The target is a bacterial STAS/SEC14 domain-containing protein, with this sequence: MFEITQCGDNRIDMSFGGKLDSEEMKALLDEFVDKTKDVENGTMLYTIHEFDFPTLSAIGVELTRLPELFRHTRKFKKVAVLAEQQWIRKISELEGMLFPGLDIKGFPPNDTENAEAWLTQ
The binder is a nanobody, numbered sequentially along the chain shown, and its starting sequence was: QVQLQESGGGLVQAGGSLRLSCAASGHTSSIKFMGWFRQAPGKEREFVGAINVTRGRTSYADSVKDRFTISRDNAKNTVYLEMNNLKPEDTAVYYCAAFTLFDLFIVGGIDAIYWGQGTQVTVSS

The predicted pose of the binder on its target:
Amino acid sequence: MFEITQCGDNRIDMSFGGKLDSEEMKALLDEFVDKTKDVENGTMLYTIHEFDFPTLSAIGVELTRLPELFRHTRKFKKVAVLAEQQWIRKISELEGMLFPGLDIKGFPPNDTENAEAWLTQ
Amino acid sequence: QVQLQESGGGLVQAGGSLRLSCAASGHTSSIKFMGWFRQAPGKEREFVGAINVTRGRTSYADSVKDRFTISRDNAKNTVYLEMNNLKPEDTAVYYCAAFTLFDLFIVGGIDAIYWGQGTQVTVSS
């Protein structure tokens, strides 16, 4: 299950939880591209709900979609990740290092106030 | 497909050191991160650390910071976990992981995590 919300002022709120099949993944990517097309120097609050490792399984993303996804990711300057699991927060921060000018910082899910404050700095 | 093979596990005394290796084969050009998780008996699998394979940056769980080091040999598609000052609580099966789908978005368990079969590390007191 996923949700993407345009909040105005180049702000996107996104949430994700559970397992997506191939059609749901395609819908997610289409919606992300559509809702971020006009973003410049965006900020995002991204809530990642907890997953069990046995439920992590392969759902392919077509390699032809990766360049488009990268172009839209580069529209953001800050992403705050709310996640209970430490590994999600740490890996998300490492992902930010792939994109010059993008900072990603992880927060526990009960720390929304600090995440919002960090996004506005 | 990506296949991962861990090696280097074993029995070691508390305070000792051990080096784990994880060799990746298959479609390795798609790998963005490699890392290590561990699972003690009766506990959930927990994060140990990871390395960004293109930039070499690392991140570690707080419990192992300053004792464990992850490095990579790009020519061999191999990552290492150097474990120093080992403690009995480090006893676990250690799993190598490779993350091929990025982006922004470890999008909540999207299929980009390949796992090795694990190698046992036992730290005796």
Every structure and binding effect described here was computed; none was measured in an experiment.

After R57M + L104Y + I110M, the first candidate was predicted to show parity in affinity with the starting design, which remained the parent sequence. Position 57 is in CDR2, and 104 and 110 are in CDR3. Met57 kept the contact that Arg57 had made with the target's Met97. Leu104 had rested against target Thr73 and Val79; Tyr104 sat against Trp87 and Ile91 instead, and its backbone hydrogen-bonded to Glu95. Ile110 had only grazed Ser57 and Ile59, and Met110 made equally light contact with Phe51 and Ser57. One set of contacts seems to have been traded for another of similar value.

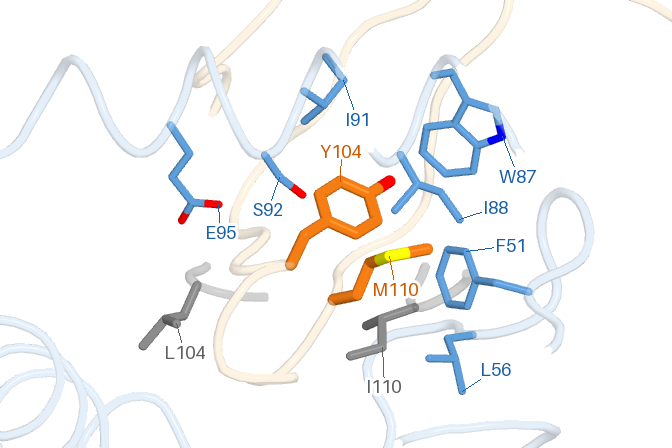
Close-up of L104Y and I110M, with the old side chains in gray, the new ones in orange and target residues including Trp87, Ile91 and Glu95 in blue. Here and below, any dashes link polar atoms that lie close in one sampled model; the text counts only contacts that most of the models share.

For F33I + D103T + I110L, the interface was predicted to be better than that of the starting design, so this candidate became the parent sequence. In CDR1, Ile33 kept Phe33's contacts with target Leu94 and Glu95. In CDR3, Asp103 had been against Phe70, while Thr103 lightly touched Glu95. Leu110 gained nonpolar contact with Met25 and Leu29, where Ile110 had made little. Elsewhere, binder Lys32 reached Leu98, the Asn52 side chain hydrogen-bonded to the backbone of Leu94, and Asp62 lost its salt bridge with Lys90. Removing a negative charge near Glu95 may have helped, but the three mutations were not separated.

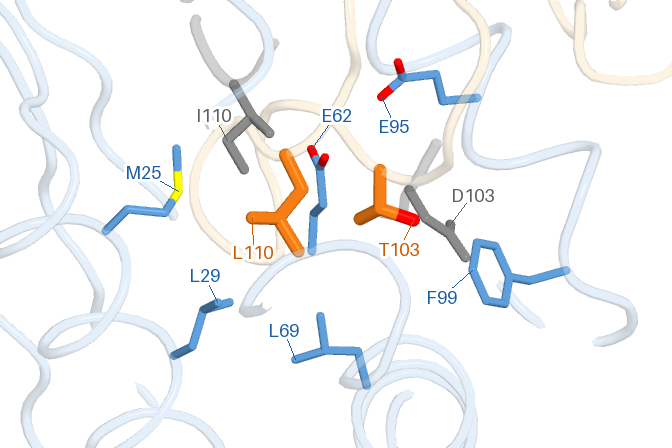
Close-up of I110L and D103T, with target residues including Met25, Leu29 and Glu95.

The next candidate, L104F + I106L + I113S, was annotated as affinity-reducing by prediction, and the parent sequence stayed in place. All three positions are in CDR3. Leu104 had touched target Phe51, Pro54 and Trp87, with a backbone hydrogen bond to Glu95; Phe104 kept Trp87 and added Ile88 and Ile91, but lost the rest. Leu106 kept Ile106's contact with Thr73 and added Phe32 and Leu69. Ser113 gave up a light touch on Pro54, and Leu110 lost Met25. The lost contacts around position 104 may have outweighed the gains, though the mutations were made together.

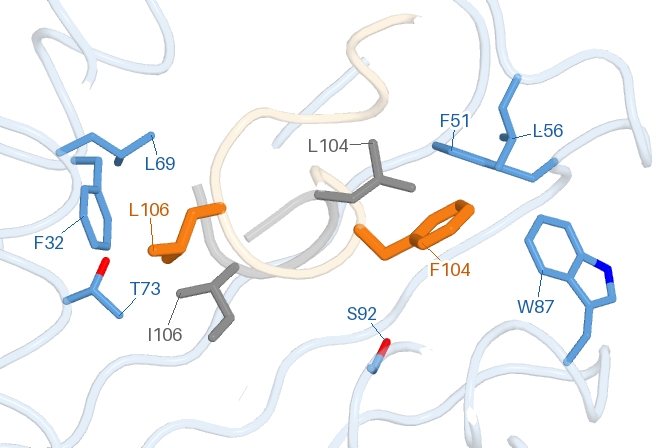
Close-up of L104F and I106L, with target residues including Phe32, Leu69, Thr73 and Trp87.

The model estimated that T103Y + L110R + Y114M did not change binding, and the parent sequence was retained. In CDR3, Thr103 had lightly touched target Glu95, and Tyr103 moved to Trp87. Arg110 exchanged Leu110's contacts with Met25 and Leu29 for a slight touch on Ser57. Position 114 faced no target residue before or after. The backbone hydrogen bond from Leu104 to Glu95 also disappeared. The new aromatic contact at Trp87 may have offset some of these losses.

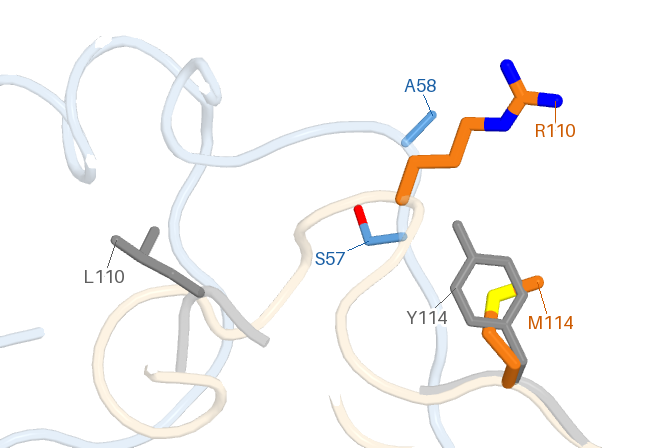
Close-up of L110R and Y114M, with target residues Ser57 and Ala58.

After I33F + S59D + L101Y, the binder was predicted to show a large loss in affinity relative to the parent sequence, which was kept. In the parent, Ile33 in CDR1 lay on target Leu94 and Glu95, Ser59 in CDR2 touched Lys90 and Leu94, and Leu101 in CDR3 only grazed Leu66 and Glu95. The candidate's pose was too uncertain to say what the new side chains did. Phe33 had been present in the starting design, so its size alone is not a sufficient explanation, and the contacts do not identify the cause.

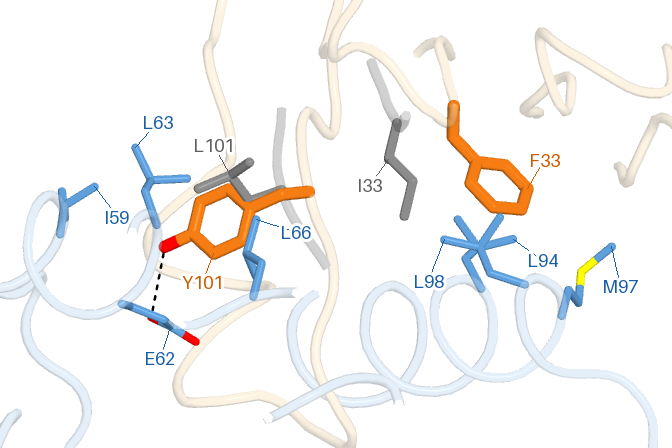
Close-up of I33F and L101Y, with target residues including Leu66, Leu94 and Leu98.

For S59G + F102R + L110Y + D111Y, the interface was predicted to be far worse than the parent sequence's, and the parent was not replaced. Ser59 in CDR2 had touched target Lys90 and Leu94. In CDR3, Phe102 had sat against Phe70 and Phe99, Leu110 against Met25 and Leu29, and Asp111 near the like-charged Glu95. The model could not place the new side chains reliably. A charged Arg102 in a spot lined by two phenylalanines is a likely cost, but its share among four mutations is unknown.

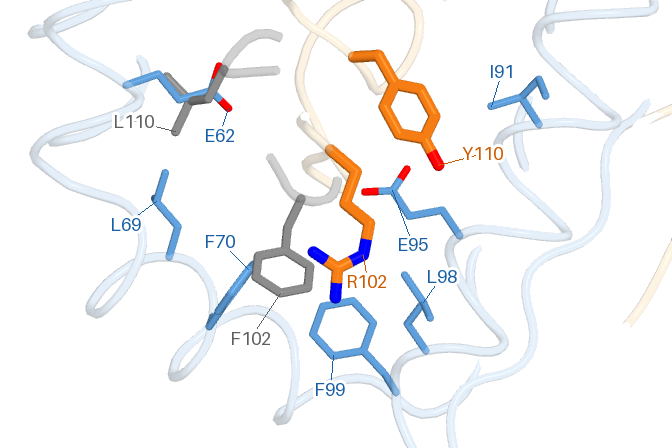
Close-up of F102R and L110Y, with target residues including Phe70, Glu95 and Phe99.

The candidate I33K + L101E + A112G was annotated as strongly affinity-reducing, again a prediction, and the parent sequence carried on. Ile33 in CDR1 had covered target Leu94 and Glu95; in CDR3, Leu101 had lightly touched Leu66 and Glu95, and Ala112 had met Leu56. No dependable placement was obtained for the replacements. Glu101 would bring a negative charge towards Glu95, so repulsion is a plausible contributor, although Lys33 and Gly112 changed at the same time.

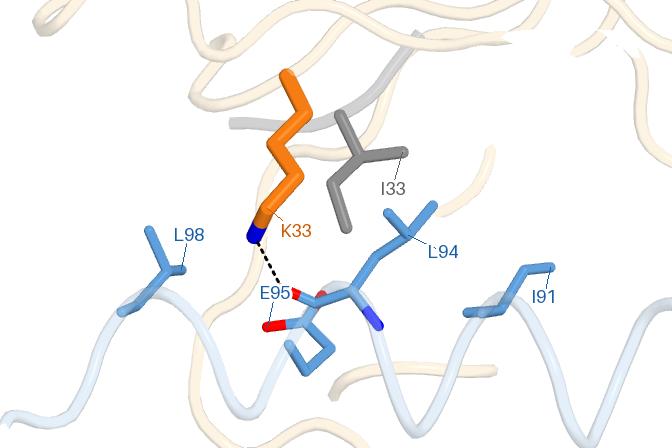
Close-up of I33K, with target residues Ile91, Leu94, Glu95 and Leu98.

The model estimated that L101Y + F105L + I106F left binding unchanged, and the parent sequence remained. In CDR3, Tyr101 made the same light contacts with target Leu66 and Glu95 as Leu101. Leu105 kept both Phe105's contact with Tyr46 and its backbone hydrogen bond there. Phe106 left Thr73 for a nonpolar group comprising Met14, Leu28, Leu29, Phe32 and Leu69. Against that gain, Asp62 lost its hydrogen bonds to Gln86 and Phe102 lost Phe70, which may be why the balance held.

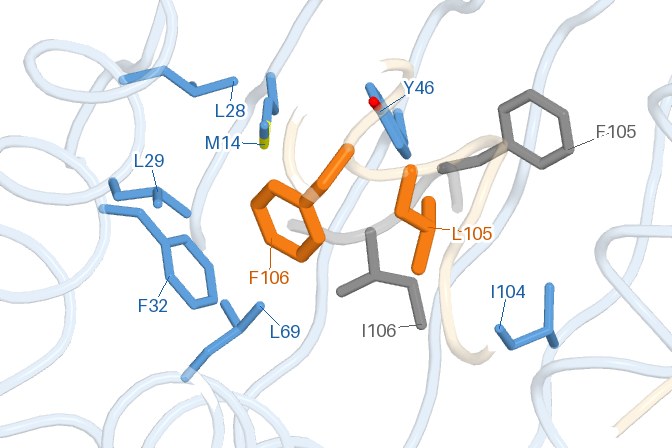
Close-up of F105L and I106F, with target residues including Leu28, Phe32, Tyr46 and Leu69.

After A50M + F102Y + G108N + G109N, the binder was predicted to show a loss in affinity relative to the parent sequence, which was retained. Met50 in CDR2 added contact with target Trp87, Ile91 and Leu94. In CDR3, Tyr102 kept Phe70 and Phe99 and added Thr73 and Glu95, while Asn108 reached Phe16 and Phe51 and Asn109 reached Ile59. The whole pose shifted, however, and contacts from Lys32 to Leu98 and from Leu104 to Phe51 were lost. The mutated positions all gained contacts, so those contacts do not explain the loss.

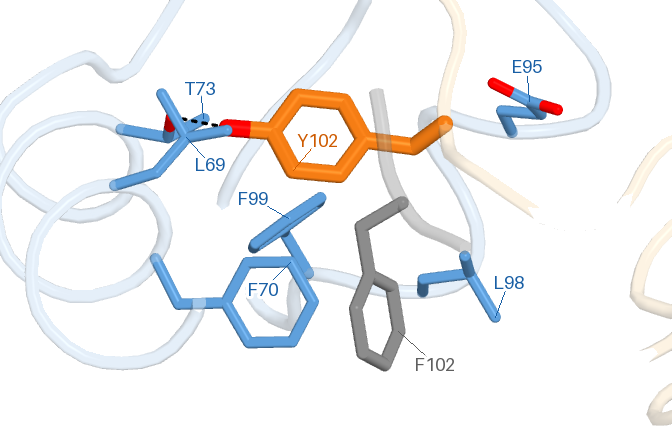
Close-up of F102Y, with target residues including Phe70, Thr73, Glu95 and Phe99.

For N52L + R57W + F99E + A112W, the interface was predicted to be worse than the parent sequence's, and the parent stayed. In CDR2, Leu52 replaced Asn52's side-chain hydrogen bond to the backbone of target Leu94 with nonpolar contact on Leu94 and Leu98, and Trp57 kept Met97 but lost Leu94. In CDR3, Phe99 had rested on Ile91, whereas Glu99 came near Glu95; Trp112 left Leu56 for Phe53, Trp87 and Ile91. The pose also shifted. Like charges at Glu99 and Glu95 offer a reasonable partial explanation.

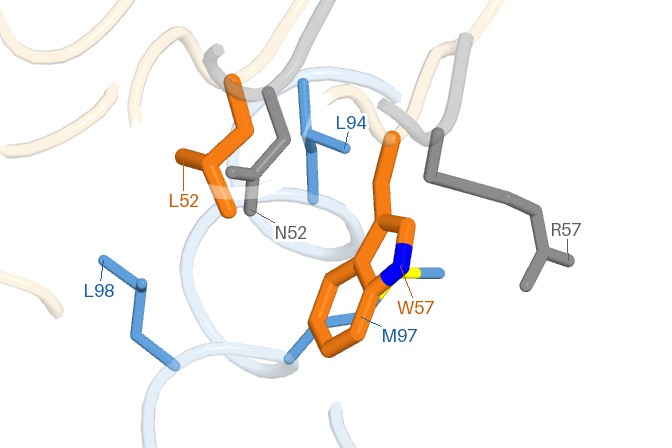
Close-up of N52L and R57W, with target residues Leu94, Met97 and Leu98.

The candidate F102L + F105Y + L110I + A112S was annotated as affinity-neutral by prediction, leaving the parent sequence unchanged. All four positions are in CDR3. Leu102 gave up target Phe70 and Phe99 for Glu95, and Tyr105 lost its Tyr46 contacts and only grazed Glu95. Ile110 touched Met25 and Val61 lightly, and Ser112 no longer met Leu56. Thr103 gained a backbone hydrogen bond to Glu95, and Ile113 reached Trp87. These gains may have compensated, but so many contacts were lost that the parity is not fully explained.

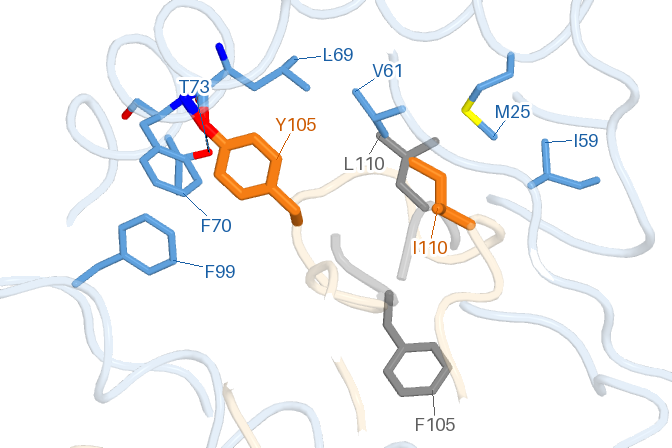
Close-up of F105Y and L110I, with target residues including Met25, Val61, Phe70 and Phe99.

The model estimated that A50P + S59N + L104V greatly diminished binding, so the parent sequence was kept. Ala50 and Ser59 are in CDR2; the former had lightly touched target Ile91 and Leu94, and the latter had met Lys90 and Leu94. Leu104 in CDR3 had contacted Phe51, Pro54 and Trp87, with a backbone hydrogen bond to Glu95. The new arrangement could not be resolved with confidence. Proline restricts the backbone and could have disturbed CDR2, but no candidate tested it alone.

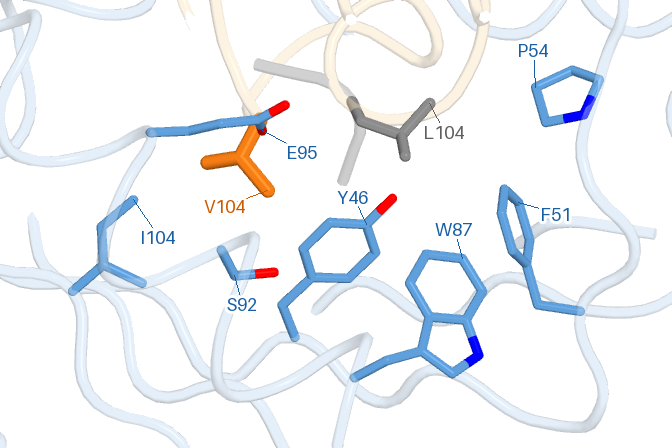
Close-up of L104V, with target residues including Phe51, Pro54, Trp87 and Glu95.

After S59Q + F105M + D111E, the binder was predicted to show parity in affinity with the parent sequence, which remained in use. Gln59 in CDR2 kept Ser59's contacts with target Lys90 and Leu94 and added a hydrogen bond to Glu93. In CDR3, Met105 exchanged Tyr46 for Ile104. Asp111 had been close to Glu95, and Glu111, equally negative, lightly touched Ser57 instead. Arg57 lost Leu94 and Leu104 lost Phe51. The longer, uncharged Gln59 probably helped to balance those losses.

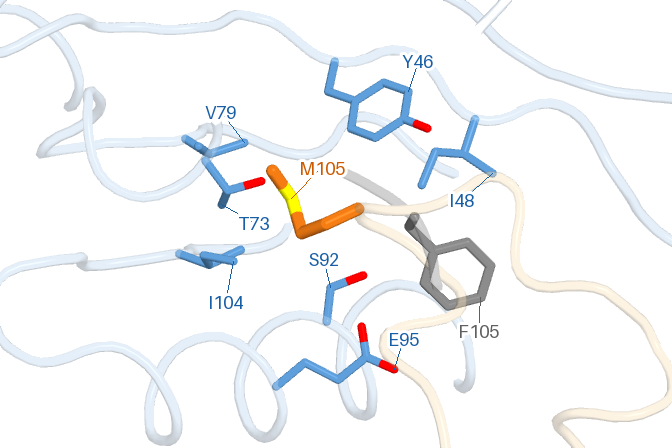
Close-up of F105M, with target residues including Tyr46, Thr73 and Ile104.

For S59E + F99K + L110K, the interface was predicted to be far worse than the parent sequence's, and the parent was not displaced. Ser59 in CDR2 had touched target Lys90 and Leu94. In CDR3, Phe99 had rested on Ile91, and Leu110 on Met25 and Leu29. The model gave no trustworthy position for the three charged replacements. Putting Lys99 against nonpolar Ile91 is a likely penalty, though the other two mutations may also have contributed.

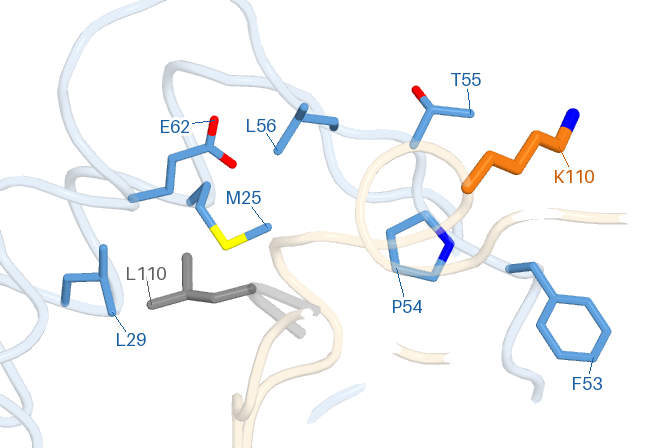
Close-up of L110K, with target residues including Met25, Leu29 and Leu56.

The candidate L101F + V107I + L110R was annotated as affinity-neutral, also a prediction, and the parent sequence stood. In CDR3, Phe101 made fuller contact with target Leu66, Phe70 and Leu98 than Leu101 had. Ile107 kept Leu69 and added Val61. Arg110 lost Met25 and Leu29 and just touched Ile59, while Ile106 lost Thr73. The extra nonpolar contact at 101 and 107 may have paid for what was lost at 110 and 106.

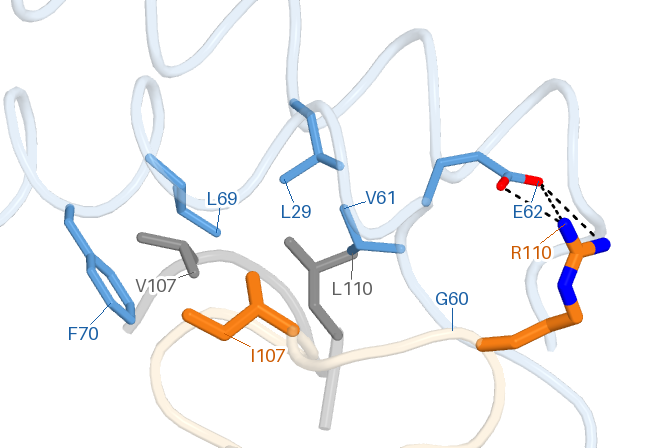
Close-up of L110R and V107I, with target residues including Leu29, Val61, Leu69 and Phe70.

The model estimated that L104I + F105Y + L110Q did not change binding, and the parent sequence was kept. In CDR3, Ile104 moved to target Phe32, losing Phe51, Pro54, Trp87 and the backbone hydrogen bond to Glu95. Tyr105 settled against Phe32 and Leu69, and its side chain hydrogen-bonded to Thr73 and to the backbone of Leu69. Gln110 only brushed Ser57 and Ala58. The polar group that tyrosine adds to phenylalanine plausibly offset part of the loss at 104.

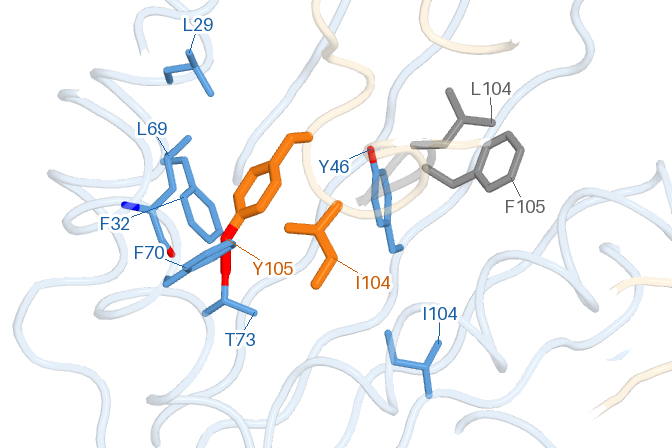
Close-up of F105Y and L104I, with target residues including Phe32, Leu69 and Thr73.

After R57K + T58D + I106L, the binder was predicted to show a gain in affinity over the parent sequence, and this candidate became the new parent. In CDR2, Lys57 kept Arg57's contacts with target Leu94 and Met97, and Asp58 touched Leu94 as lightly as Thr58 had. In CDR3, Leu106 exchanged Thr73 for Phe32 and Leu69 and gained a backbone hydrogen bond to Tyr46. Phe99 also reached Trp87. The added nonpolar contact at 106 may have contributed, but Leu106 had also appeared in a weaker-predicted candidate, so it cannot be credited alone.

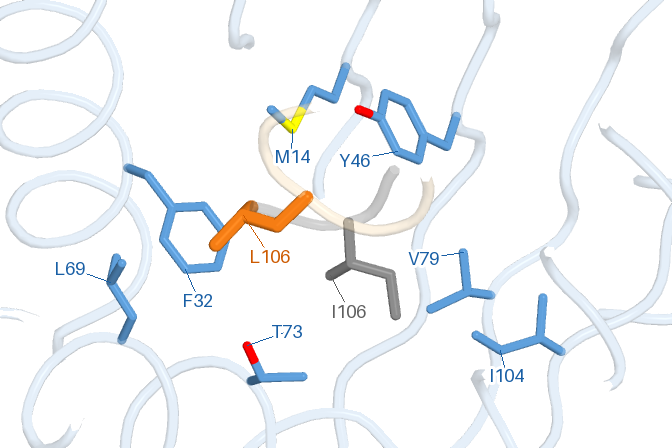
Close-up of I106L, with target residues including Phe32, Tyr46, Leu69 and Thr73.

For N52L + R55K + L101G + V107G, the interface was predicted to be better than the parent sequence's, and the candidate was carried forward. In CDR2, Leu52 lost Asn52's side-chain hydrogen bond to the backbone of target Leu94 but covered Leu94, Met97 and Leu98. Lys55 gained a side-chain hydrogen bond to the backbone of Met97. In CDR3, Gly101 gave up Phe70, Leu98 and Phe99, and Gly107 kept only light contact with Tyr46 and Phe51. Nonpolar Leu52 suits its nonpolar neighbors, which may have helped; the contacts do not show why losing two CDR3 side chains was tolerated.

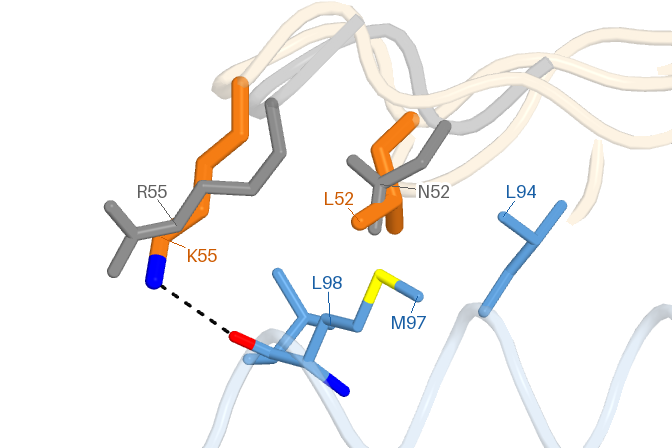
Close-up of N52L and R55K, with target residues Leu94, Met97 and Leu98.

That candidate was the overall best, predicted to bind far better than the starting design, with moderate confidence in its interface. Its sequence is: QVQLQESGGGLVQAGGSLRLSCAASGHTSSIKIMGWFRQAPGKEREFVGAILVTKGKDSYADSVKDRFTISRDNAKNTVYLEMNNLKPEDTAVYYCAAFTGFTLFLGGGLDAIYWGQGTQVTVSS

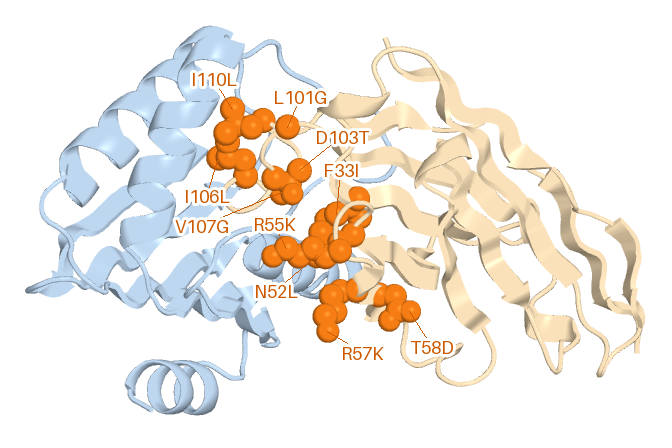
The whole final complex, with the target in pale blue, the binder in pale orange and the side chains that differ from the start shown as orange spheres.

The predictions favor a binder that covers the target's helical surface from Trp87 to Leu98 with mostly nonpolar side chains, and adds a few well-placed polar contacts. Framework residues Phe37, Phe47 and Trp115 supply aromatic contact with Phe53, Trp87 and Lys90; they were never varied, so keeping them is a cautious choice, not a tested rule. In CDR2, Leu52 suits Leu94, Met97 and Leu98, although it also occurred in a candidate predicted to be worse. Lys55 and Lys57 fit around Met97, and position 59 appears to want Ser or possibly Gln: Asp, Glu, Asn and Gly all appeared in candidates with large predicted losses, always alongside other mutations.

In CDR1, Ile33 is favored over Lys, with the evidence against Phe less clear. In CDR3, a nonpolar aromatic at 99 is the safer choice beside Trp87 and Ile91, since both charged replacements came with predicted losses. Phe102 suits Phe70 and Phe99; Leu was tolerated, while Arg and Tyr accompanied losses. Thr103 and Leu104 supply backbone hydrogen bonds to Glu95, and Leu106 suits the pocket formed by Phe16, Met25 and Leu28.

Some positions have more freedom. Position 105 accepted Leu, Tyr and Met without a predicted change, and 110 accepted several side chains, including Arg, though Lys and Tyr came with large losses in mixed candidates. Gly at 101 and 107 belonged to the best design, so filling every gap is not required. The main things to avoid are new negative charges near Glu95, charged side chains against nonpolar patches, and proline at position 50, each with the reservation that no mutation was tested alone.